Heavy- and light-chain mutants of an antibody Fv against the Staphylococcus helicase YoaA

The target is the DinG family ATP-dependent helicase YoaA from Staphylococcus, possibly a single domain of it: MGMATYAVVDLETTGNQLDFDDIIQIGITFVRNNQIIDTYHSMIRTNLEIPPFIQALTSIEENMLQQAPYFNQVAQEIYDKIKDCIFVAHNVDFDLNFIKKAFKDCNIQYRPKKVIDTLEIFKIAFPTDKSYH

The starting antibody Fv, with each chain numbered sequentially from its own first residue: VH: DVQLQESGPSLVKPSQTLSLTCSVTGDSISGSSWSWIRKFPGNRLEYMGYVYRKGRPAYNPSLKSRISITRDTSKNQYYLDLNSVTTEDTATYYCANSDSDYWGQGTLVTVSA VL: DIVLTQSPATLSVTPGNSVSLSCRASQSISKFLHWYQQKSHESPRLLIKAAKILESGIPSRFSGSGSGTDFTLSINSVETEDFGMYFCQQAYSLPFTFGGGTKLEIK

Predicted starting complex, target first:
Amino acid sequence: MGMATYAVVDLETTGNQLDFDDIIQIGITFVRNNQIIDTYHSMIRTNLEIPPFIQALTSIEENMLQQAPYFNQVAQEIYDKIKDCIFVAHNVDFDLNFIKKAFKDCNIQYRPKKVIDTLEIFKIAFPTDKSYH
Amino acid sequence: DVQLQESGPSLVKPSQTLSLTCSVTGDSISGSSWSWIRKFPGNRLEYMGYVYRKGRPAYNPSLKSRISITRDTSKNQYYLDLNSVTTEDTATYYCANSDSDYWGQGTLVTVSA
Amino acid sequence: DIVLTQSPATLSVTPGNSVSLSCRASQSISKFLHWYQQKSHESPRLLIKAAKILESGIPSRFSGSGSGTDFTLSINSVETEDFGMYFCQQAYSLPFTFGGGTKLEIK
């Protein structure tokens, strides 16, 4: 409870298809006792082509990724930071599935004990609102 | 098993706003991007625009002054509003996910005085 | 806007024979081309994404090839359920334009 750390994960990807798209940006906000205690941010290099509309949509251009690490170069660091955290994301299946696959490709098995979807919590609290994150 | 269904008026008068709803079942709309496409008489397809999974819309430039695509995640619905319609907007309107592997059945909208 | 030109406009074929449908883009769109089938009174059905990737549930007799400006949809051993309209669509830049279609009909 008061000792639990929440890792609030937000990804950008080349697309929505788990088997065909890559993570290109990862942001994590670490929260404990309702306070932000740390952040992590990295661009992630991909060998996939990124169409102009994706670059415009994400504000991530291919040249920004050329100096970025591949996921396998930062995988252990990210894993060590989140392995004991509660995994949190908006529409969590998207971010969780992408990050699990990225770890698996690096021979790391990521199995968070708890997963929280802020979208489902928001839907329960404000079911009549027309706008969400 | 994702299903999409368009609903709205089948007849709209010129100069009015065409408003359509896409109801989505089997998945949350917040996790994906969602599109509107229309098919004119004569089999010409036109991409109208989408709403990104994080909420930002993007539009076909030819429609940008008249189009709005919005969503209500609590209802699992997204919407098309097309302002100032003319008879040239008569078409079958489809909703679809952005990957285009799920489509609604389409709804014919006729713009006529 | 990126123009997609499909040819031929109509293709007549006897079931069992193989066919190829062409889609040509007015500029390079890399691999970002989709192929759809649409039968009368139905919604479009995605067949091929990103030029070459067969969509789940689509028979293996369908295949796609090409990159840049020239793309081909191939159907080995056409079956009676394959007749209908075929459209290509570029997913490279807005607006994501469609080709004019090829009608595949029984000979």
């Amino acid at each position: 409870m008061g000792m639990a750390t929440y890792a609030v994960v937000d990804l950008e990807t080349t697309g929505n298809q788990l088997d065909f798209d890559d993570i290109i940006q990862i942001g994590i906000t670490f929260v404990r006792n309702n306070q932000i205690i740390d952040t992590y941010h990295s661009m992630i290099r991909t060998n996939l082509e990124i169409p102009p509309f994706i670059q415009a949509l994400t504000s991530i251009e291919e040249n920004m990724l050329q100096q970025a690490p591949y996921f396998n170069q930062v995988a252990q660091e990210i894993y060590d930071k989140i392995k004991d955290c509660i995994f949190v994301a908006h529409n969590v299946d998207f971010d969780l599935n992408f990050i699990k696959k990225a770890f698996k490709d690096c021979n790391i098995q990521y199995r968070p004990k708890k997963v929280i979807d802020t979208l489902e919590i928001f839907k329960i609290a404000f079911p009549t609102d027309k706008s969400y994150h | 098993d994702v299903q999409l269904q368009e609903s709205g008026p089948s007849l709209v008068k010129p100069s009015q706003t065409l408003s359509l709803t896409c109801s989505v079942t089997g998945d949350s709309i917040s996790g994906s991007s969602w599109s509107w496409i229309r098919k004119f008489p004569g089999n010409r397809l036109e991409y109208m625009g989408y709403v990104y999974r994080k909420g930002r819309p993007a539009y076909n430039p030819s429609l940008k002054s008249r189009i709005s695509i919005t969503r209500d995640t609590s209802k699992n619905q997204y919407y098309l509003d097309l302002n100032s319609v003319t008879t040239e907007d008569t078409a079958t309107y489809y909703c679809a996910n952005s990957d285009s592997d799920y489509w609604g059945q389409g709804t014919l909208v006729t713009v006529s005085a | 806007d990126i123009v997609l030109t499909q040819s031929p406009a109509t293709l007549s074929v006897t079931p069992g024979n193989s066919v190829s449908l062409s889609c040509r883009a007015s500029q390079s769109i890399s691999k970002f081309l989709h192929w759809y089938q649409q039968k009368s009174h139905e919604s479009p059905r995605l067949l091929i994404k990103a030029a070459k990737i067969l969509e789940s549930g689509i028979p293996s007799r369908f295949s796609g090839s090409g990159s840049g400006t020239d793309f081909t949809l191939s159907i080995n051993s056409v079956e009676t359920e394959d007749f209908g309209m075929y459209f290509c669509q570029q997913a490279y830049s807005l607006p994501f334009t469609f080709g004019g279609g090829t009608k595949l009909e029984i000979k």

The structures described here are computed models, and every effect on binding is likewise a calculated estimate of the interface, not a laboratory measurement.

The first mutant carried two light-chain replacements, tryptophan in place of Tyr92 and methionine in place of Phe96. In the starting design, light-chain Tyr92 lay against target Pro52, and light-chain Phe96 lay against target Phe53. Predicted binding was improved, and both replacements were carried forward into the reference. Trp92 now touched target Glu49, Pro51 and Pro52, and its backbone hydrogen-bonded to the backbone of Phe53. Met96 kept the contact with Phe53. The larger aromatic surface of tryptophan probably helped it cover more of this nonpolar patch, although the two replacements were not separated.

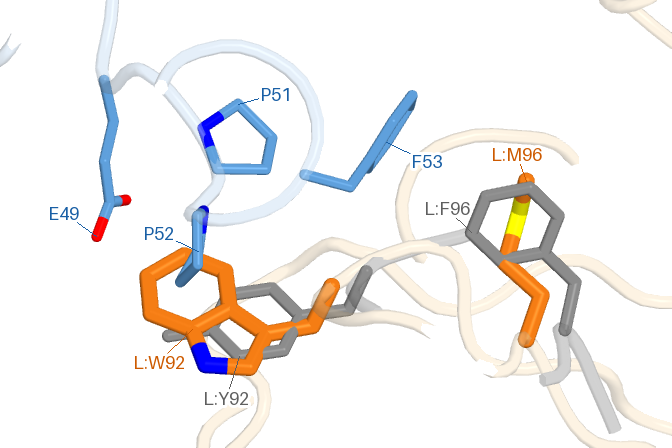
Light-chain tryptophan in place of Tyr92 and methionine in place of Phe96, near target Glu49, Pro51, Pro52 and Phe53, with old side chains in gray, new ones in orange and target residues in blue. Only one of the repeated predictions is pictured each time, with dashes for its possible hydrogen bonds; the discussion ignores those that don't recur across predictions.

The next mutant combined glycine in place of heavy-chain Ser32 with methionine in place of light-chain Phe32. Ser32 had only a marginal contact with target Asn16, whereas light-chain Phe32 rested on target Glu49 and Pro51. The pair was predicted to be strongly deleterious, and the reference was kept. The model gave no dependable placement for either new residue, so their contacts cannot be described. One plausible factor is that methionine lacks the aromatic ring that phenylalanine had offered to Pro51.

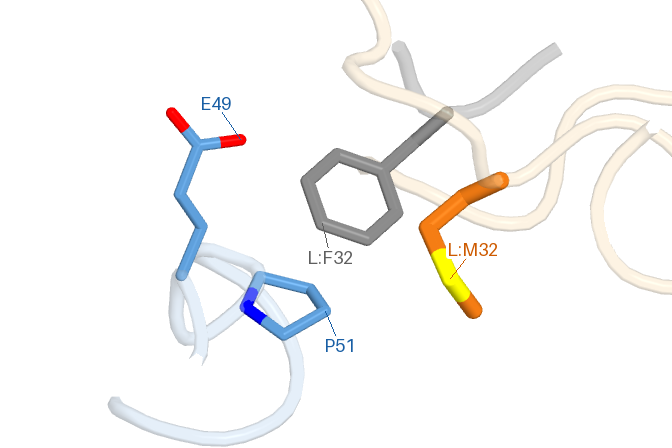
Light-chain methionine in place of Phe32, near target Glu49 and Pro51.

Four replacements were then made together: heavy-chain leucine in place of Tyr50, serine in place of Arg53 and glutamate in place of Asp99, with light-chain serine in place of Phe32. In the reference, Tyr50 packed against target Phe53 and Leu57. The side chain of Arg53 hydrogen-bonded to the backbone of target Leu11 and lay along Phe94, while Asp99 hydrogen-bonded to target Gln17. Light-chain Phe32 still covered Glu49 and Pro51. Predicted binding was reduced, so none of the four was kept. Again the new contacts could not be placed with confidence. Serine is shorter than arginine and uncharged, which may have cost the contacts around Leu11 and Phe94, but the share of each replacement is unknown.

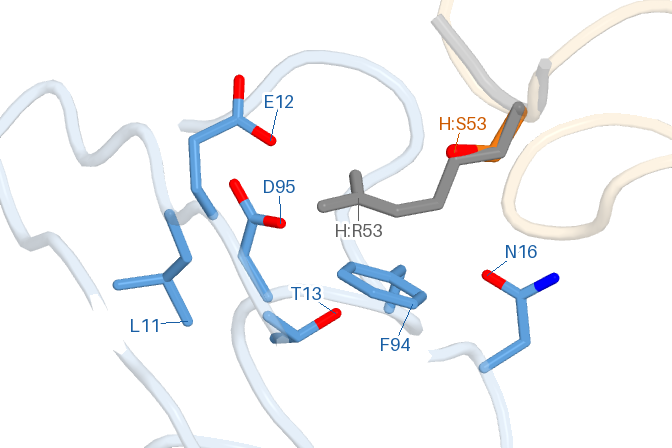
Heavy-chain serine in place of Arg53, laid onto the earlier design's pose, near target Leu11, Glu12, Thr13, Asn16, Phe94 and Asp95.

Another mutant had heavy-chain tyrosine in place of Ser30 and lysine in place of Tyr50, together with light-chain phenylalanine in place of Met96. The backbone of Ser30 had hydrogen-bonded to target Asn91, and the residue also packed there. Tyr50 covered Phe53 and Leu57, and Met96 touched Phe53. This combination was predicted to be strongly deleterious, and the reference did not change. No reliable new contacts emerged from the model. A charged lysine is likely a poor match for the nonpolar Phe53 and Leu57, though the other two replacements may have contributed.

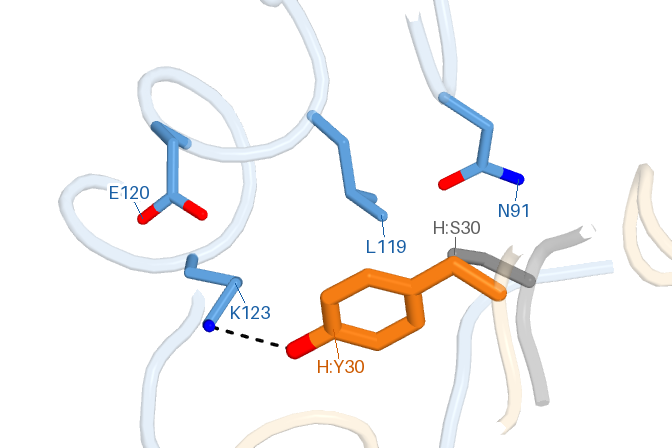
Heavy-chain tyrosine in place of Ser30, near target Asn91, Leu119, Glu120 and Lys123.

The mutant that followed brought in heavy-chain leucine in place of Tyr52, valine in place of Arg56 and glutamine in place of Asp99, plus light-chain valine in place of Met96. Tyr52 had hydrogen-bonded to target Glu12 and packed on Leu57. Arg56 had bonded through its side chain to the backbone of Leu57 and packed on the same residue. Asp99 was bonded to Gln17, and Met96 sat on Phe53. Predicted binding was greatly reduced, and all four replacements were dropped. Their positions in the model were too uncertain to read. Leucine and valine side chains cannot form the hydrogen bonds that Tyr52 and Arg56 had made, which offers a likely but partial explanation.

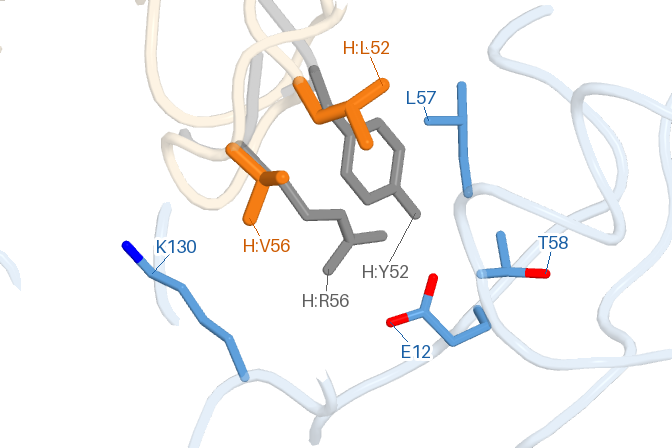
Heavy-chain leucine in place of Tyr52 and valine in place of Arg56, near target Glu12, Leu57, Thr58 and Lys130.

A single replacement came next, aspartate in place of heavy-chain Ser33, which had hydrogen-bonded to target Asn16. Predicted binding was essentially unchanged, and the reference stayed as it was. Asp33 kept a hydrogen bond to Asn16. Both side chains are small and polar, which probably explains why the exchange was tolerated.

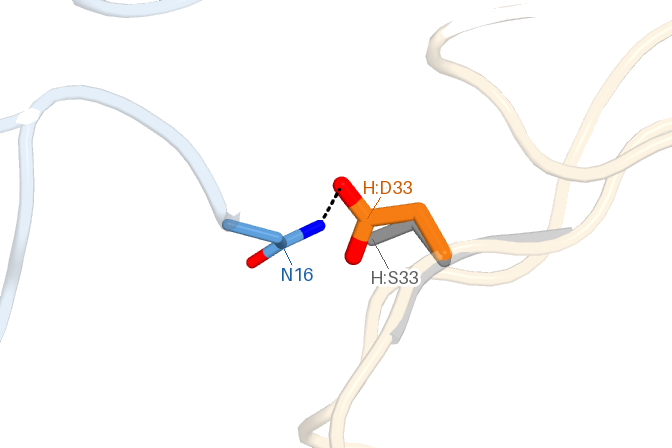
Heavy-chain aspartate in place of Ser33, near target Asn16.

Leucine in place of heavy-chain Gly55 was also tested alone. The glycine had come only marginally close to target His133. The replacement was predicted to be deleterious and was not kept. Leu55 found no lasting contact of its own, and three hydrogen bonds elsewhere disappeared: from the Ser30 backbone to Asn91, from Tyr52 to Glu12, and from the Lys54 side chain to the backbone of Leu11. The added bulk at a glycine position may have disturbed its neighbors.

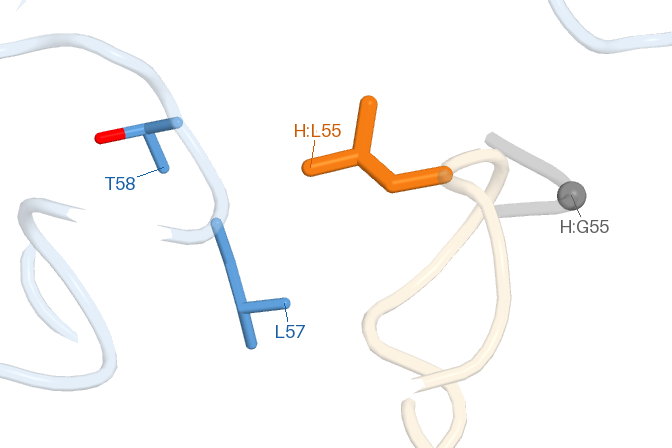
Heavy-chain leucine in place of Gly55, with the old binder laid onto the new pose, near target Leu57 and Thr58.

A further mutant joined heavy-chain leucine in place of Gly31, glycine in place of Ser33 and glycine in place of Arg53 to light-chain valine in place of Phe32. Gly31 had grazed target Phe94, Ser33 had bonded to Asn16, Arg53 had held the Leu11 backbone and Phe94, and Phe32 had covered Glu49 and Pro51. Predicted binding was reduced, and the reference was retained. The binder shifted on the target. Gly53 now bonded to Asn16 through its backbone, as did Val51, and Tyr52 reached the backbone of Thr13. Against these gains, Leu31 and light-chain Val32 made no stable contact, Ser30 left Asn91, and Tyr50 left Leu57. Glycine has no side chain with which to replace the contacts of Arg53, a probable part of the loss.

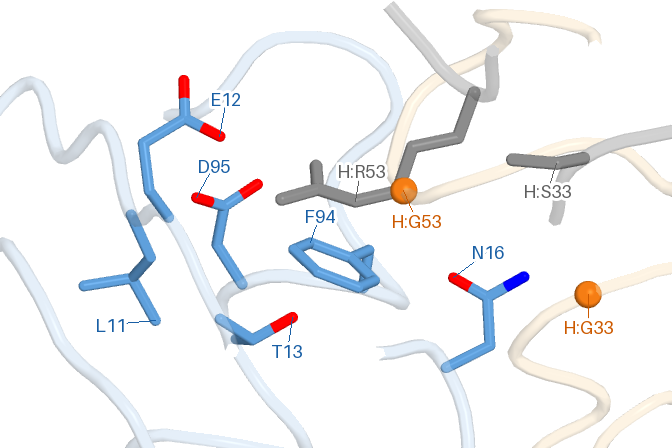
Heavy-chain glycine in place of Arg53 and glycine in place of Ser33, near target Leu11, Glu12, Thr13, Asn16, Phe94 and Asp95.

Arg53 was replaced again, this time by leucine, alongside light-chain histidine in place of Phe32 and leucine in place of Met96. The three reference residues had the same partners as before: Leu11 and Phe94 for Arg53, Glu49 and Pro51 for Phe32, and Phe53 for Met96. The combination was predicted to be deleterious, and the reference stood. The pose moved once more. Leu53 still touched Phe94, His32 kept only Pro51, and Leu96 stayed on Phe53. Arg56 gained a salt bridge with Glu12, but Tyr52 lost its hydrogen bond to that residue, and the Ser30 backbone lost its bond to Asn91. Leucine preserved nonpolar contact but could not supply arginine's hydrogen bond to the Leu11 backbone, which may have mattered.

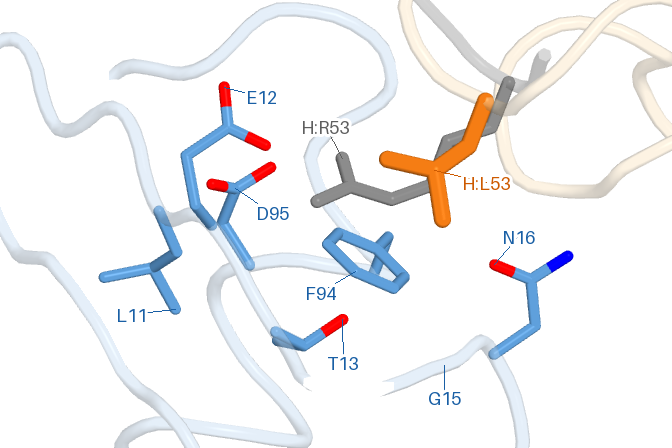
Heavy-chain leucine in place of Arg53, near target Leu11, Glu12, Thr13, Gly15, Asn16, Phe94 and Asp95.

Arginine in place of heavy-chain Ser32 was examined by itself. The serine had touched Asn16 only lightly. The replacement was predicted to be neutral, and it was not adopted at this stage. Arg32 had no lasting contact with the target. The pose shifted, with Asp99 gaining a hydrogen bond to Asn16 and losing its packing on Gln17, while Ser30 lost its contacts with Asn91. These gains and losses may have roughly offset one another.

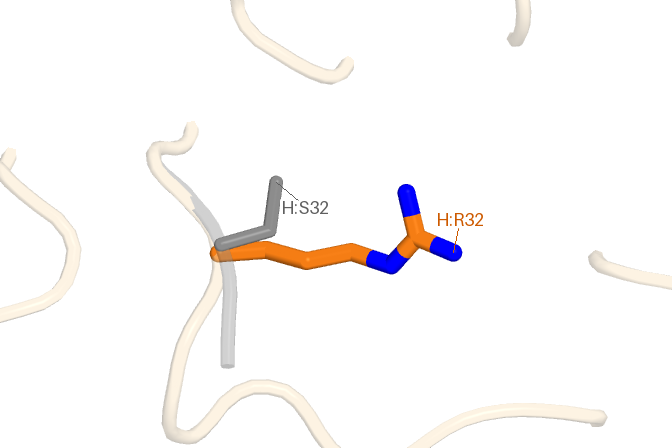
Heavy-chain arginine in place of Ser32, with the old binder laid onto the new pose and no target residue close enough to be drawn.

The same arginine in place of Ser32 then appeared with heavy-chain leucine in place of Ala58, glycine in place of Ser98 and light-chain threonine in place of Ile53. In the reference, Ala58 and light-chain Ile53 had no stable target contact, and Ser98 only skimmed Asn16. Predicted binding was improved, and all four replacements entered the reference. Leu58 packed on Phe53 and Leu57, Thr53 on Phe20, and Arg32 came lightly against Asn91. The Gly31 backbone also bonded to Asn91, while Gly98 made no stable contact. Leucine's larger nonpolar side chain suits Phe53 and Leu57 and probably helped, but it was never tested apart from the others.

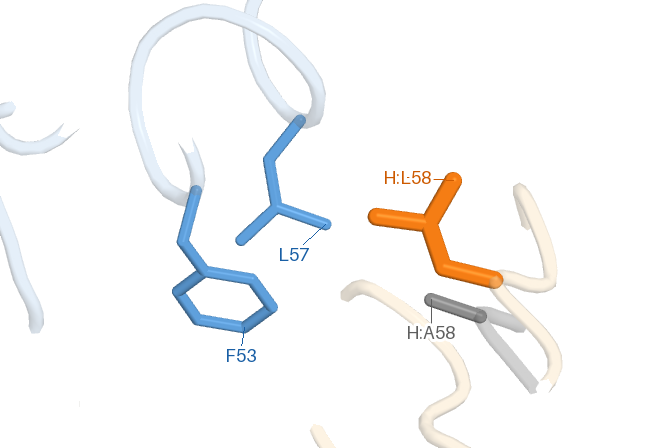
Heavy-chain leucine in place of Ala58, near target Phe53 and Leu57.

Phenylalanine in place of light-chain Leu94 was a lone replacement at a residue already packed on target Phe53. It was predicted to be beneficial and became part of the reference. Phe94 remained on Phe53, and heavy-chain Asp99 additionally packed on Asn16. An aromatic side chain facing another aromatic residue is a reasonable explanation for the gain.

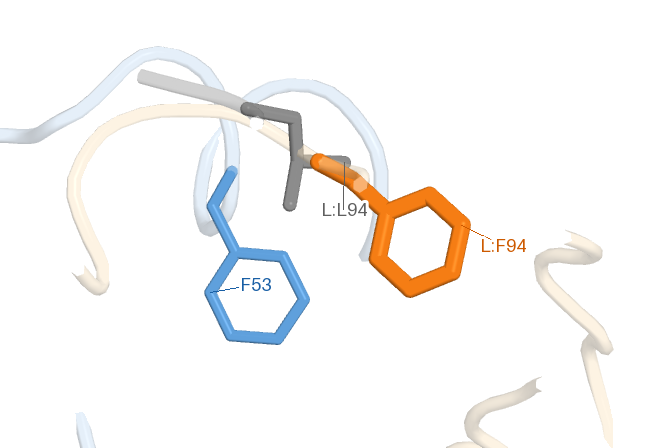
Light-chain phenylalanine in place of Leu94, near target Phe53.

Three heavy-chain replacements followed: isoleucine in place of Pro57, histidine in place of Ser100 and glutamate in place of Asp101. None of the old residues had a stable contact with the target. Predicted binding was improved, and all three were carried forward. Ile57 and His100 still made no stable contact, and Glu101 only brushed Gln17. Elsewhere, Arg56 gained packing on Leu57, and light-chain Phe32 on Glu49. These small changes do not clearly explain the improvement, nor do they show which replacement produced it.

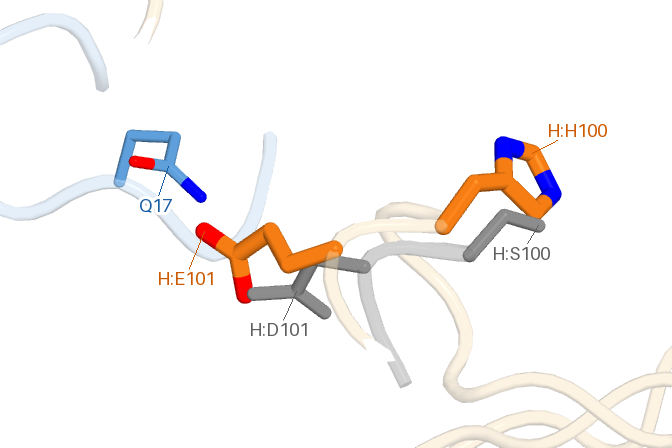
Heavy-chain glutamate in place of Asp101 and histidine in place of Ser100, near target Gln17.

Valine in place of light-chain Met96 was now tried without companions. Met96 had been packed on Phe53. Predicted binding was reduced, and methionine was retained. Val96 lost stable contact with the target, probably because its side chain is shorter.

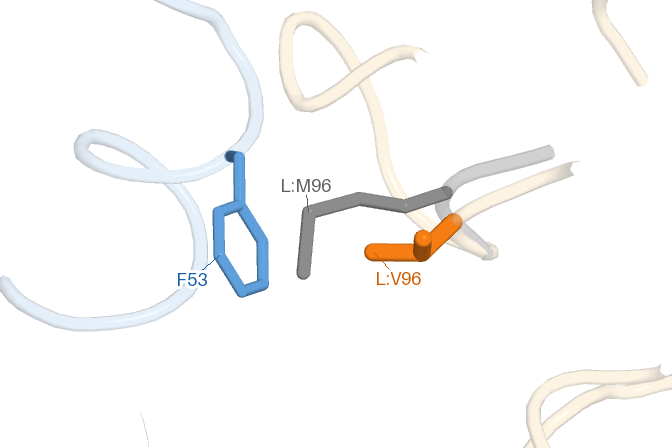
Light-chain valine in place of Met96, near target Phe53.

The next mutant paired tyrosine in place of heavy-chain Asp99 with tyrosine in place of light-chain Trp92. Asp99 had packed on Asn16 and hydrogen-bonded to Gln17; Trp92 had covered Pro51 and Pro52, with its backbone bonded to that of Phe53. The pair was predicted to be deleterious, and neither replacement was kept. Light-chain Tyr92 retained all those contacts, and heavy-chain Tyr99 still packed on Asn16 but no longer bonded to Gln17. That missing hydrogen bond may account for some of the loss, though the smaller aromatic surface at position 92 could also have contributed.

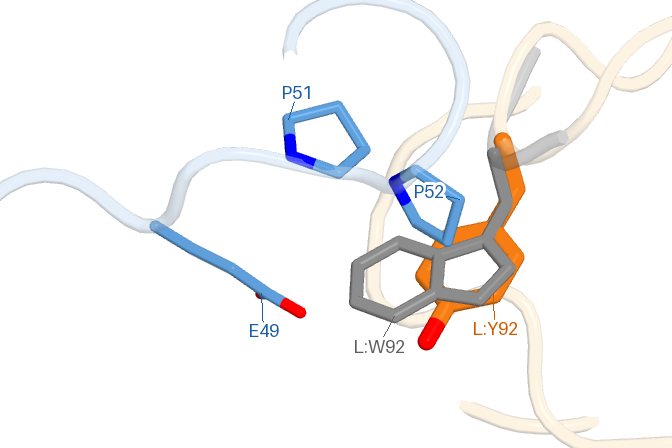
Light-chain tyrosine in place of Trp92, near target Glu49, Pro51 and Pro52.

The best design overall was therefore the reference that included isoleucine 57, histidine 100 and glutamate 101 in the heavy chain, and its predicted binding was far better than that of the starting design: VH: DVQLQESGPSLVKPSQTLSLTCSVTGDSISGRSWSWIRKFPGNRLEYMGYVYRKGRILYNPSLKSRISITRDTSKNQYYLDLNSVTTEDTATYYCANGDHEYWGQGTLVTVSA VL: DIVLTQSPATLSVTPGNSVSLSCRASQSISKFLHWYQQKSHESPRLLIKAAKTLESGIPSRFSGSGSGTDFTLSINSVETEDFGMYFCQQAWSFPMTFGGGTKLEIK

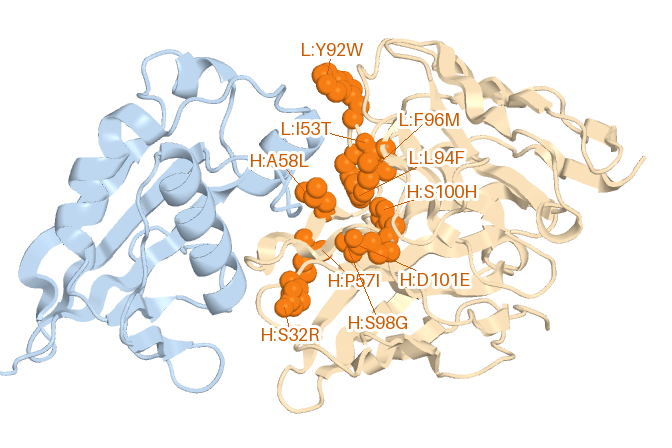
The whole final complex, with the target in pale blue, the binder in pale orange and the side chains that differ from the start as orange spheres.

Taken together, the predictions favor a binder that meets two kinds of surface on this target. Around target Phe53, Pro51, Pro52 and Leu57, they favor nonpolar and aromatic side chains. The clearest single-replacement evidence is for light-chain phenylalanine at 94 and for methionine over valine at 96. Tryptophan at light-chain 92, leucine at heavy-chain 58, and the original heavy-chain Tyr50 and light-chain Phe32 fit the same pattern, but they were tested only in combinations.

Around target Asp10, Leu11 and Glu12, the final model relies on heavy-chain Arg53 and Lys54, which pair positive charge with the acidic residues and hydrogen-bond to the Leu11 backbone. Tyr52 adds a hydrogen bond to Glu12, and Arg56 bonds to the Ala56 backbone and to Ser59. Serine, glycine and leucine at position 53 all appeared in weaker combinations, so keeping arginine is the cautious choice. The same holds for Asp99, which bonds to Gln17: glutamate, glutamine and tyrosine there each came with a predicted loss, never in isolation.

The predictions advise against leucine at heavy-chain Gly55 and against shortening light-chain Met96. They also give reason for caution about lysine at heavy-chain 50 and about removing the polar side chains that face Glu12 and Leu57. Heavy-chain position 33 tolerated either serine or aspartate, and arginine at 32 was neutral alone. The benefit seen with the changes at heavy-chain 57, 100 and 101 remains unexplained by contacts, and is best treated as belonging to the set.